The target is GrlR, a negative regulator of type III secretion, from Alphaproteobacteria. The site is a face of β-strands and their adjoining loops.

Target sequence: MLPDGRYSAWFRIPDKEGMGIITLADGRLSGGDTVIAYSGSYIQNGDAFTATIATRRHADGQPTIFGIDEVEIDLVGTSKTTTASCRGVVKQRPDVPFEVVLVRMEG

Starting minibinder, 85 residues: MMIKIKIGDVEFEAPAEEVERALKDVLRLKKTADENGYNVSLEMVAKYLMQVLLEDNGLKADVQGVKVPKEFLEYIKEEVKKANQ

Backbone model:
């Protein structure tokens, strides 16, 4: 199970990669990068990690790696003590494979 | 010692210790992500460091649109080699 805290998010689709910073606390997920914000919820049961995430733009800059600013993402994956490896379904692009790794940040 | 940092159109100063600590954290994150099969690029490491520094200093800039200088990519490449020794 992942403890509460800040996590680096490293994510990719074919031919594109992205990153962000998220906070996990009490079943709530929030964060983003310098232009896109994330919000949502997560559930952990043993090593199983699942999340539902929505994105939105909060500043001028590059679009998401999906080419649109607002997406809804369902993640399913497994966690260790400081990492989680997930696959995702992006509702607005359901045919695009999406992968995420979370790595716990210090502090 | 304070070092000057420019990211896009945003300039600020940060203690060298803050920058070194942030780089160590980003390199640890890259190593962990690579161990999970992601093979994070050096350019993405540089941009992640920029995002961390901006957020830790309460600043905003379009990190994704920044052209990372070749000198900085070479510096990160050397630091990755050191971390793997």
């Amino acid at each position: 199970m992942l403890p509460d805290g800040r996590y680096s998010a490293w994510f990719r689709i074919p031919d594109k990669e992205g990153m962000g910073i998220i906070t996990l606390a009490d079943g709530r997920l929030s964060g983003g990068d310098t232009v896109i914000a994330y919000s949502g919820s997560y559930i952990q049961n043993g090593d199983a990690f699942t999340a539902t995430i929505a994105t939105r733009r909060h500043a001028d800059g590059q679009p998401t790696i999906f080419g649109i600013d607002e997406v809804e993402i369902d993640l399913v994956g497994t966690s260790k003590t400081t990492t989680a490896s997930c696959r995702g379904v992006v509702k607005q692009r359901p045919d695009v494979p999406f992968e995420v790794v979370l790595v716990r940040m210090e502090g | 010692m304070m070092i000057k940092i420019k990211i896009g159109d945003v300039e600020f100063e940060a203690p060298a210790e803050e920058v070194e600590r942030a780089l160590k954290d980003v390199l640890r994150l890259k190593k962990t992500a690579d161990e999970n099969g992601y093979n994070v690029s050096l350019e993405m490491v540089a941009k992640y460091l920029m995002q961390v520094l901006l957020e830790d200093n309460g600043l905003k800039a379009d990190v994704q649109g920044v052209k990372v200088p070749k000198e900085f990519l070479e510096y990160i490449k050397e630091e990755v080699k050191k971390a793997n020794q």

Nothing here is measured: all structures and effects on binding are computed predictions. Each design adds mutations to the template, the best binder so far, and is compared with it.

## Design 1

Does Arg28→Glu + Ser41→Tyr weaken the interaction with the target?

Prediction: Yes, greatly. In the template, binder Arg28 hydrogen-bonds to target Arg104's backbone, and binder Ser41 to target Glu17. The variant cannot be placed reliably, so the charge reversal, the added bulk or both could be responsible.

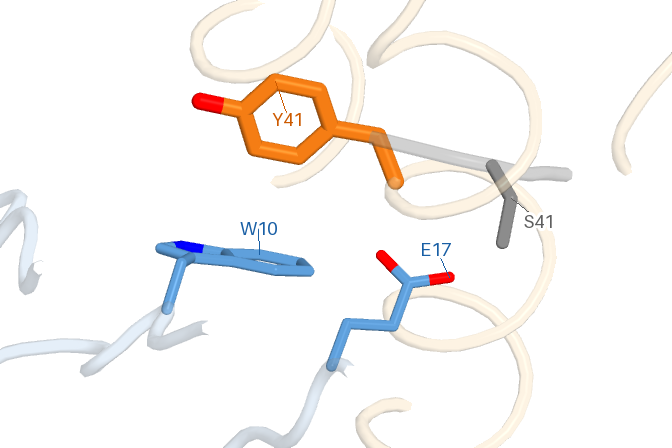
Ser41→Tyr, overlaid on the template's pose near target Trp10 and Glu17, with the old side chain gray, the new orange and target residues blue. Only one of the repeated predictions is pictured each time, with dashes for its possible hydrogen bonds; only those that persist from model to model count as bonds in the text.

## Design 2

How would you characterise the binding outcome of Tyr38→Glu + Gln64→Leu?

Prediction: Essentially unchanged binding. Binder loop position 38 gives up target Arg12, Glu99 and Val100 for Thr83 and a hydrogen bond to Ser85. Binder position 64 moves from target Gln62 to Gly18 and Met19. Gains may offset losses, and the template stays.

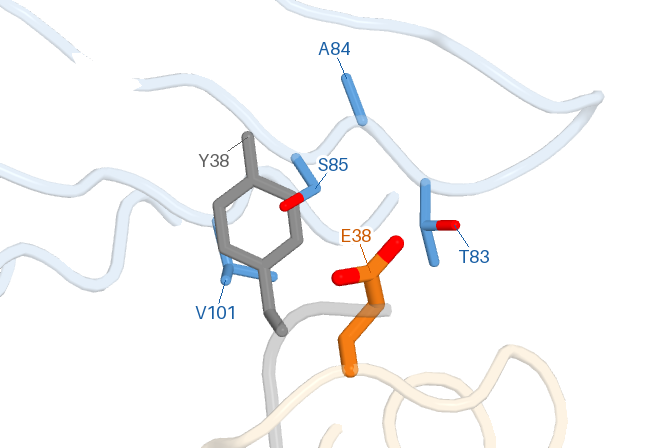
Tyr38→Glu near target Thr83, Ser85 and Val101, with the template overlaid on the new pose.

## Design 3

Is binding gained or reduced with Tyr38→Phe + Gln64→Phe?

Prediction: Gained. Binder Phe38 keeps tyrosine's partners and adds target Trp10 and Phe11, while binder Phe64 adds target Met19, Asp33 and Val35. Broader nonpolar packing probably helps, though neither mutation is isolated. Both enter the template.

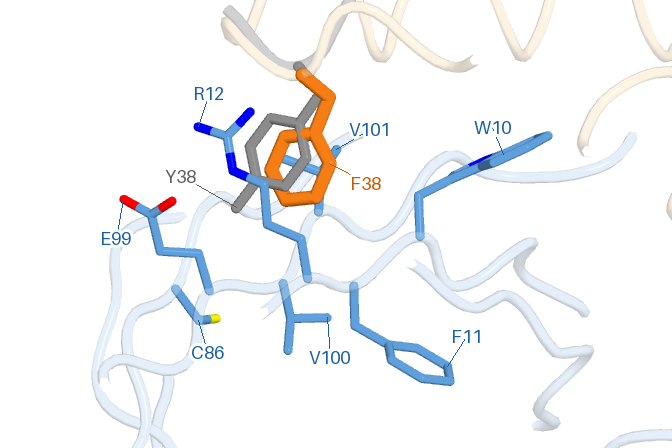
Tyr38→Phe among target Trp10, Phe11, Arg12 and Val101.

## Design 4

Does Gln51→Leu weaken the interaction?

Prediction: No, it is essentially unaffected. In the binder's second helix, Gln51 hydrogen-bonds to target Gly32's backbone and touches Met19, Ile21, Asp33 and Thr34. Leucine rests against target Gly20 and Ile21, apparently an even trade. The template keeps glutamine.

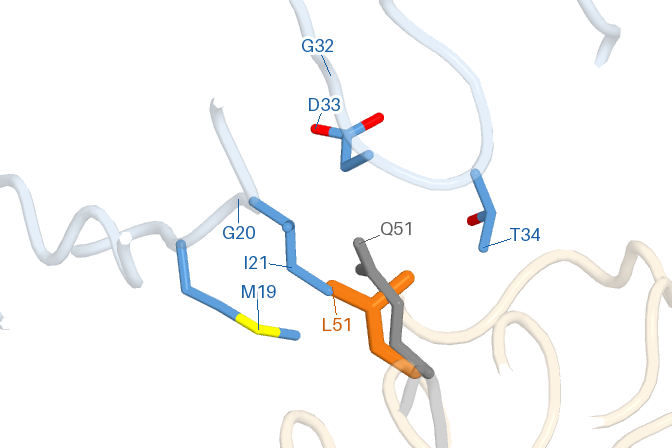
Gln51→Leu beside target Gly20, Ile21 and Gly32.

## Design 5

What is the binding outcome of Leu29→Gln + Tyr48→Val?

Prediction: Impaired binding. Binder Gln29 hydrogen-bonds to target Ser8 but puts a polar amide against Trp10 and Val103. Binder Val48 no longer reaches target Ser8 or Ile21. Either change may compromise hydrophobic packing.

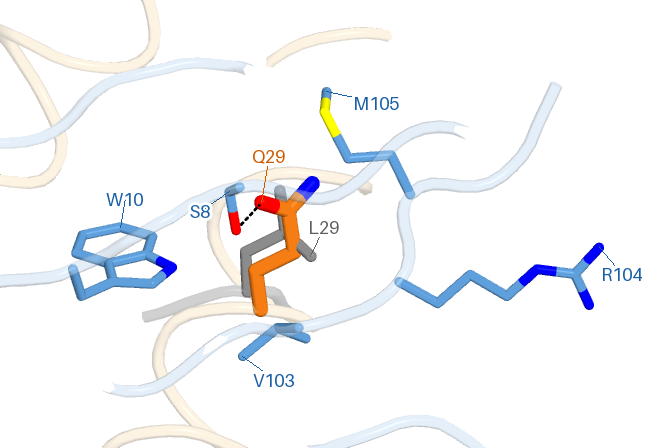
Leu29→Gln near target Ser8, Trp10 and Val103.

## Design 6

Is binding gained or reduced with Gly37→Pro?

Prediction: Reduced. The binder's loop glycine makes a backbone hydrogen bond to target Arg12, whereas proline holds no lasting contact. Its rigid ring may distort the turn.

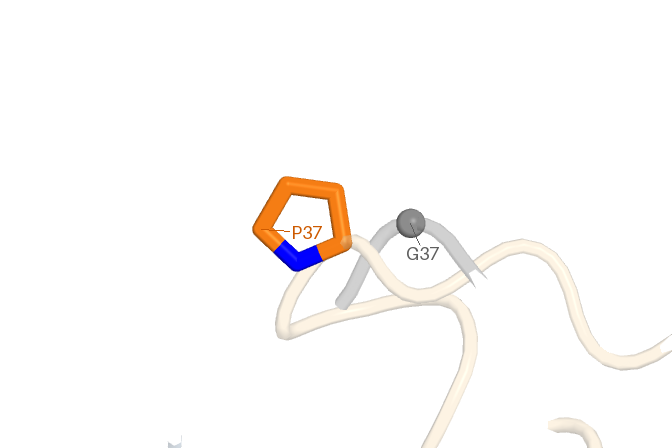
Gly37→Pro, with no target residue near enough to draw.

## Design 7

Does Tyr48→Leu weaken the interaction?

Prediction: No, the interaction tightens. On the binder's second helix, leucine loses target Ser8 but retains Trp10, Met19 and Ile21. A fully nonpolar side chain long enough to span this patch seems to suit it. Leu48 joins the template.

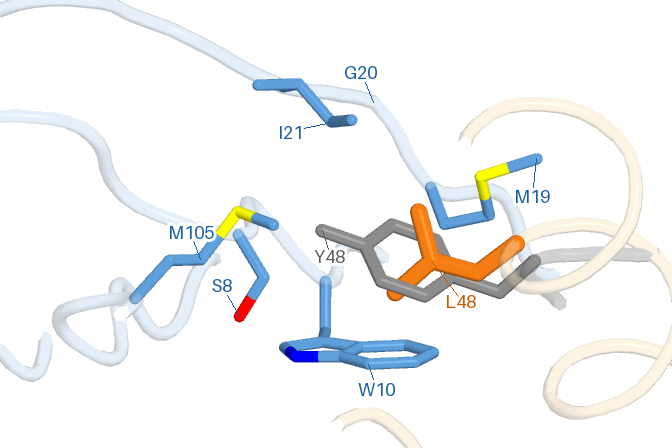
Tyr48→Leu facing target Trp10, Met19 and Ile21.

## Design 8

How would you characterise the binding outcome of Glu55→Gln?

Prediction: Impaired binding. Both binder residues only graze target Arg6 and Ile21, so contacts explain little. Losing a negative charge near that arginine may matter.

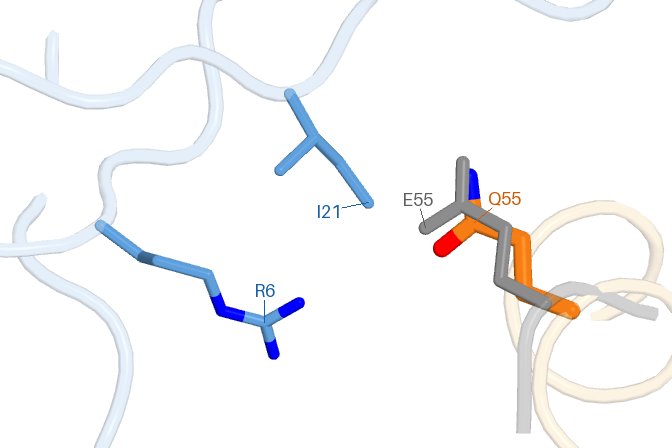
Glu55→Gln near target Arg6 and Ile21.

## Design 9

Is binding gained or reduced with Ala33→Trp + Ser41→Asn?

Prediction: Sharply reduced. Binder Ala33 originally sits against target Trp10, and binder Ser41 hydrogen-bonds to target Glu17. No dependable binding arrangement emerges for the variant. Tryptophan may crowd the interface, but the serine replacement could also contribute.

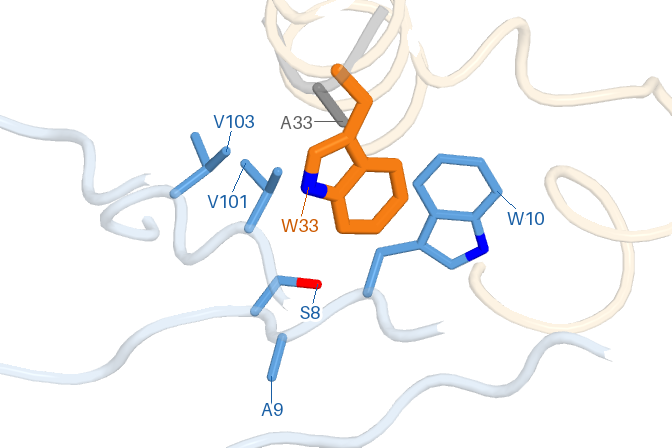
Ala33→Trp near target Trp10, Val101 and Val103.

## Design 10

Does Glu55→Ile + Phe64→Tyr weaken the interaction?

Prediction: Yes, it weakens it. Binder Ile55 loses the charge near target Arg6 and makes only glancing contacts. Binder Tyr64 hydrogen-bonds to target Met19's backbone but leaves Asp33. Either could account for the decline.

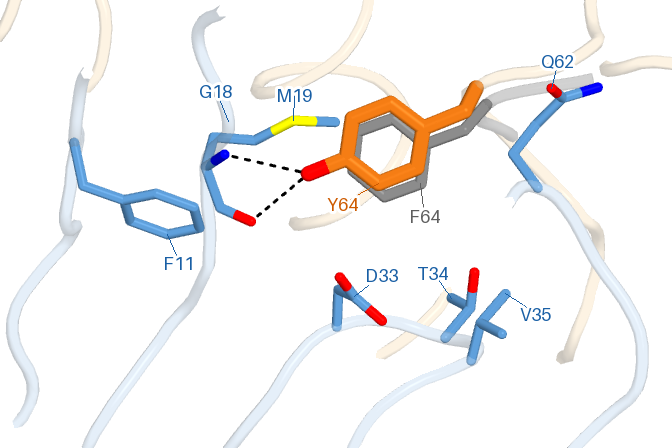
Phe64→Tyr near target Met19, Asp33 and Gln62.

## Design 11

What is the binding outcome of Phe64→Tyr alone?

Prediction: Impaired binding. The binder's loop ring still contacts target Met19, Asp33 and Gln62, and adds hydrogen bonds to the first two. These may not repay the cost of stripping water from the hydroxyl.

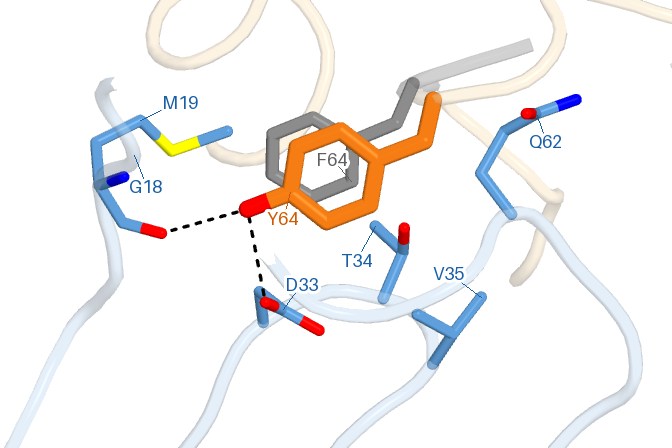
Phe64→Tyr among target Gly18, Met19, Asp33 and Gln62.

## Design 12

Is binding gained or reduced with Val63→Ser?

Prediction: Reduced. Binder Val63 holds target Thr34 through packing and a backbone hydrogen bond, while serine merely brushes target Asp60. Neighbouring binder Phe64 also loses target Met19, suggesting that valine positions the loop.

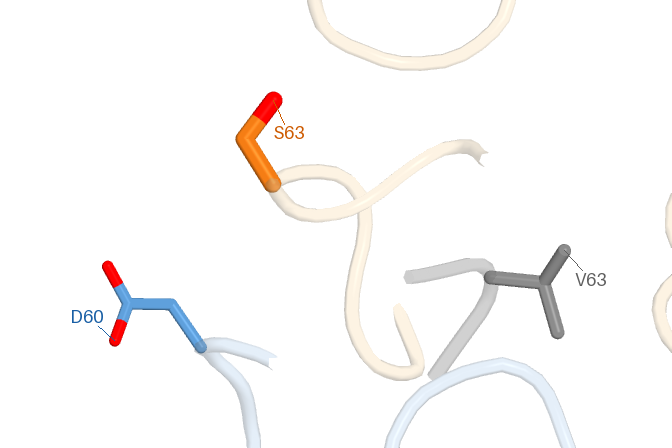
Val63→Ser near target Asp60, with the template overlaid on the new pose.

## Design 13

Does Asp62→Lys weaken the interaction?

Prediction: Yes, it does. Binder Asp62 touches target Val35 and Gly61 and hydrogen-bonds to target Gln62's backbone. Lysine sustains none of this, perhaps because its length and opposite charge fit this loop poorly.

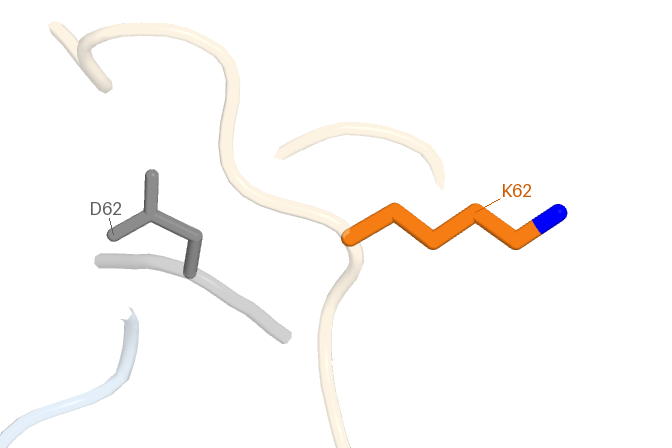
Asp62→Lys, with the template overlaid on the new pose and no target residue near enough to draw.

## Design 14

How would you characterise the binding outcome of Phe38→Ile + Gln51→Ala?

Prediction: Impaired binding. Binder Ile38 loses target Phe11 and Arg12. Binder Ala51 loses target Gly32, Asp33 and Thr34, and scarcely reaches Ile21. Both smaller side chains cover less surface, a plausible cause.

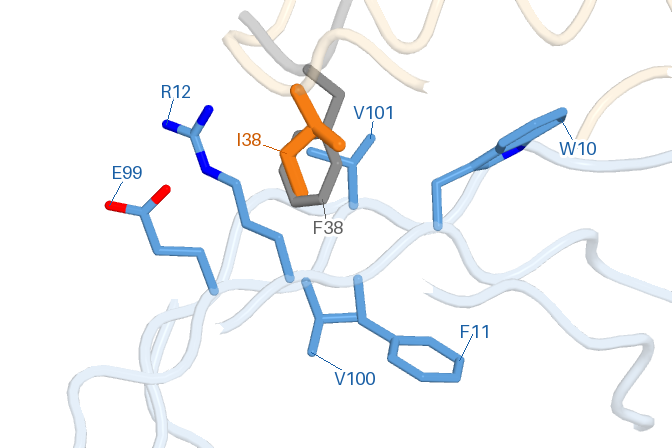
Phe38→Ile among target Trp10, Phe11, Arg12 and Val101.

## Design 15

Is binding gained or reduced with Asn36→Lys + Glu55→Gln?

Prediction: Reduced. Binder Lys36 gives up a hydrogen bond to target Ser85 and brings positive charge near target Lys80. Binder Gln55 hydrogen-bonds to target Arg6 here, but is already unfavourable alone, so any added cost from repulsion is uncertain.

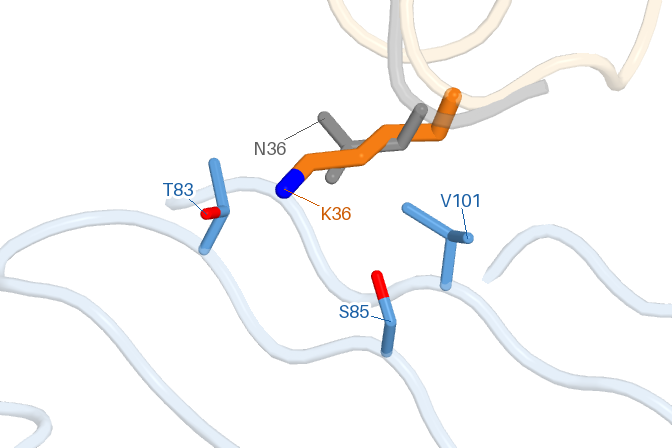
Asn36→Lys near target Thr83, Ser85 and Val101.

## Design 16

Does Arg28→Lys + Ala61→Val weaken the interaction?

Prediction: Yes, it weakens it. Before and after, binder position 28 only skims target Glu106, and binder position 61 target Thr34. The contacts do not explain this result.

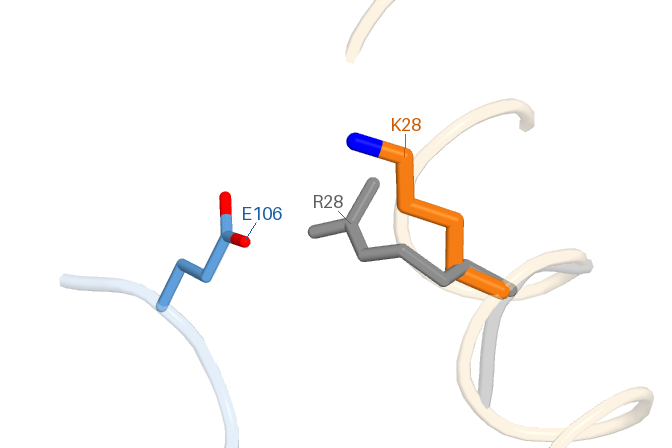
Arg28→Lys near target Glu106.

## Design 17

What is the binding outcome of Asn36→Leu + Gln51→Leu?

Prediction: Greatly improved binding. Binder Leu36, ending the first helix, keeps target Val101 but loses the Ser85 hydrogen bond. Binder Leu51 drops its bond to target Gly32 and lies against Met19, Gly20, Ile21 and Asp33. Binder Asp25 gains hydrogen bonds to the backbones of target Glu106 and Gly107.

Burying leucines instead of amides may help. Since Gln51→Leu alone is neutral on an earlier template, the gain could reflect Leu36, the pairing or the newer Leu48 background. Both mutations enter the template.

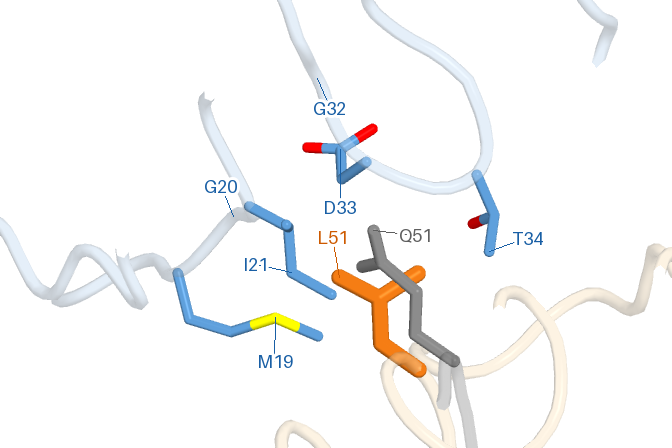
Gln51→Leu beside target Met19, Gly20, Ile21 and Asp33.

## Design 18

Is binding gained or reduced with Arg28→Lys + Val52→Lys?

Prediction: Sharply reduced. Binder Lys28 loses arginine's contacts with target Val103, Arg104 and Glu106. Binder Lys52 trades packing against target Ile21 and Met105 for a positive charge near Arg6. Lost contacts and repulsion may both contribute.

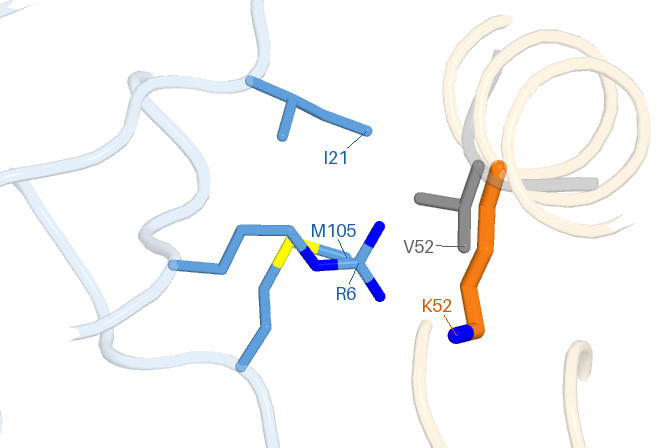
Val52→Lys near target Arg6, Ile21 and Met105.

## What this target wants

Design 17 is the best overall and is predicted to bind far better than the start. It carries Asn36→Leu + Tyr38→Phe + Tyr48→Leu + Gln51→Leu + Gln64→Phe.

Final sequence: MMIKIKIGDVEFEAPAEEVERALKDVLRLKKTADELGFNVSLEMVAKLLMLVLLEDNGLKADVFGVKVPKEFLEYIKEEVKKANQ

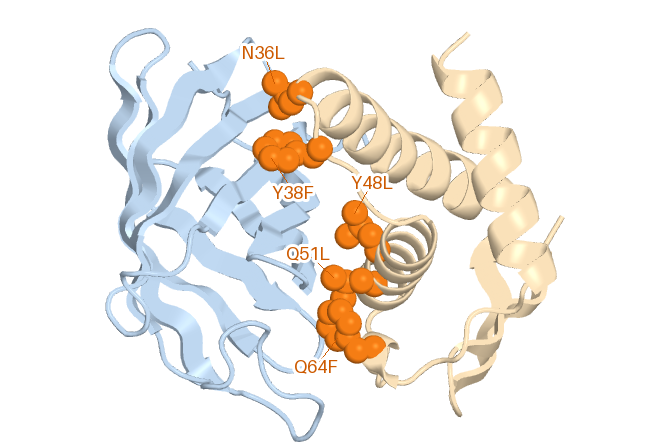
The final complex, with the target pale blue, the binder pale orange and side chains that differ from the start as orange spheres.

The predictions favour a nonpolar centre. Binder Leu29 and Leu36 cover the target's Trp10, Val101 and Val103, while binder Met44, Leu48, Leu51 and Val52 cover the patch around target Met19 and Ile21. Phenylalanines suit binder loop positions 38 and 64, with binder Val63 holding target Thr34.

Around this centre, they favour keeping polar partners: binder Asp25 and Arg28 at the target's C-terminal backbone, binder Ser41 at target Glu17, and binder Glu55 and Asp56 in salt bridges with target Arg6.

In the binder, they disfavour proline at 37, neutralising Glu55, lysine at 62, serine at 63 and a ring hydroxyl at 64. Less certain warnings, drawn only from paired mutations, concern replacing Arg28, polarity at 29, bulk at 33 or 41, lysine at 36 or 52, and undersized side chains at 38, 48 or 51.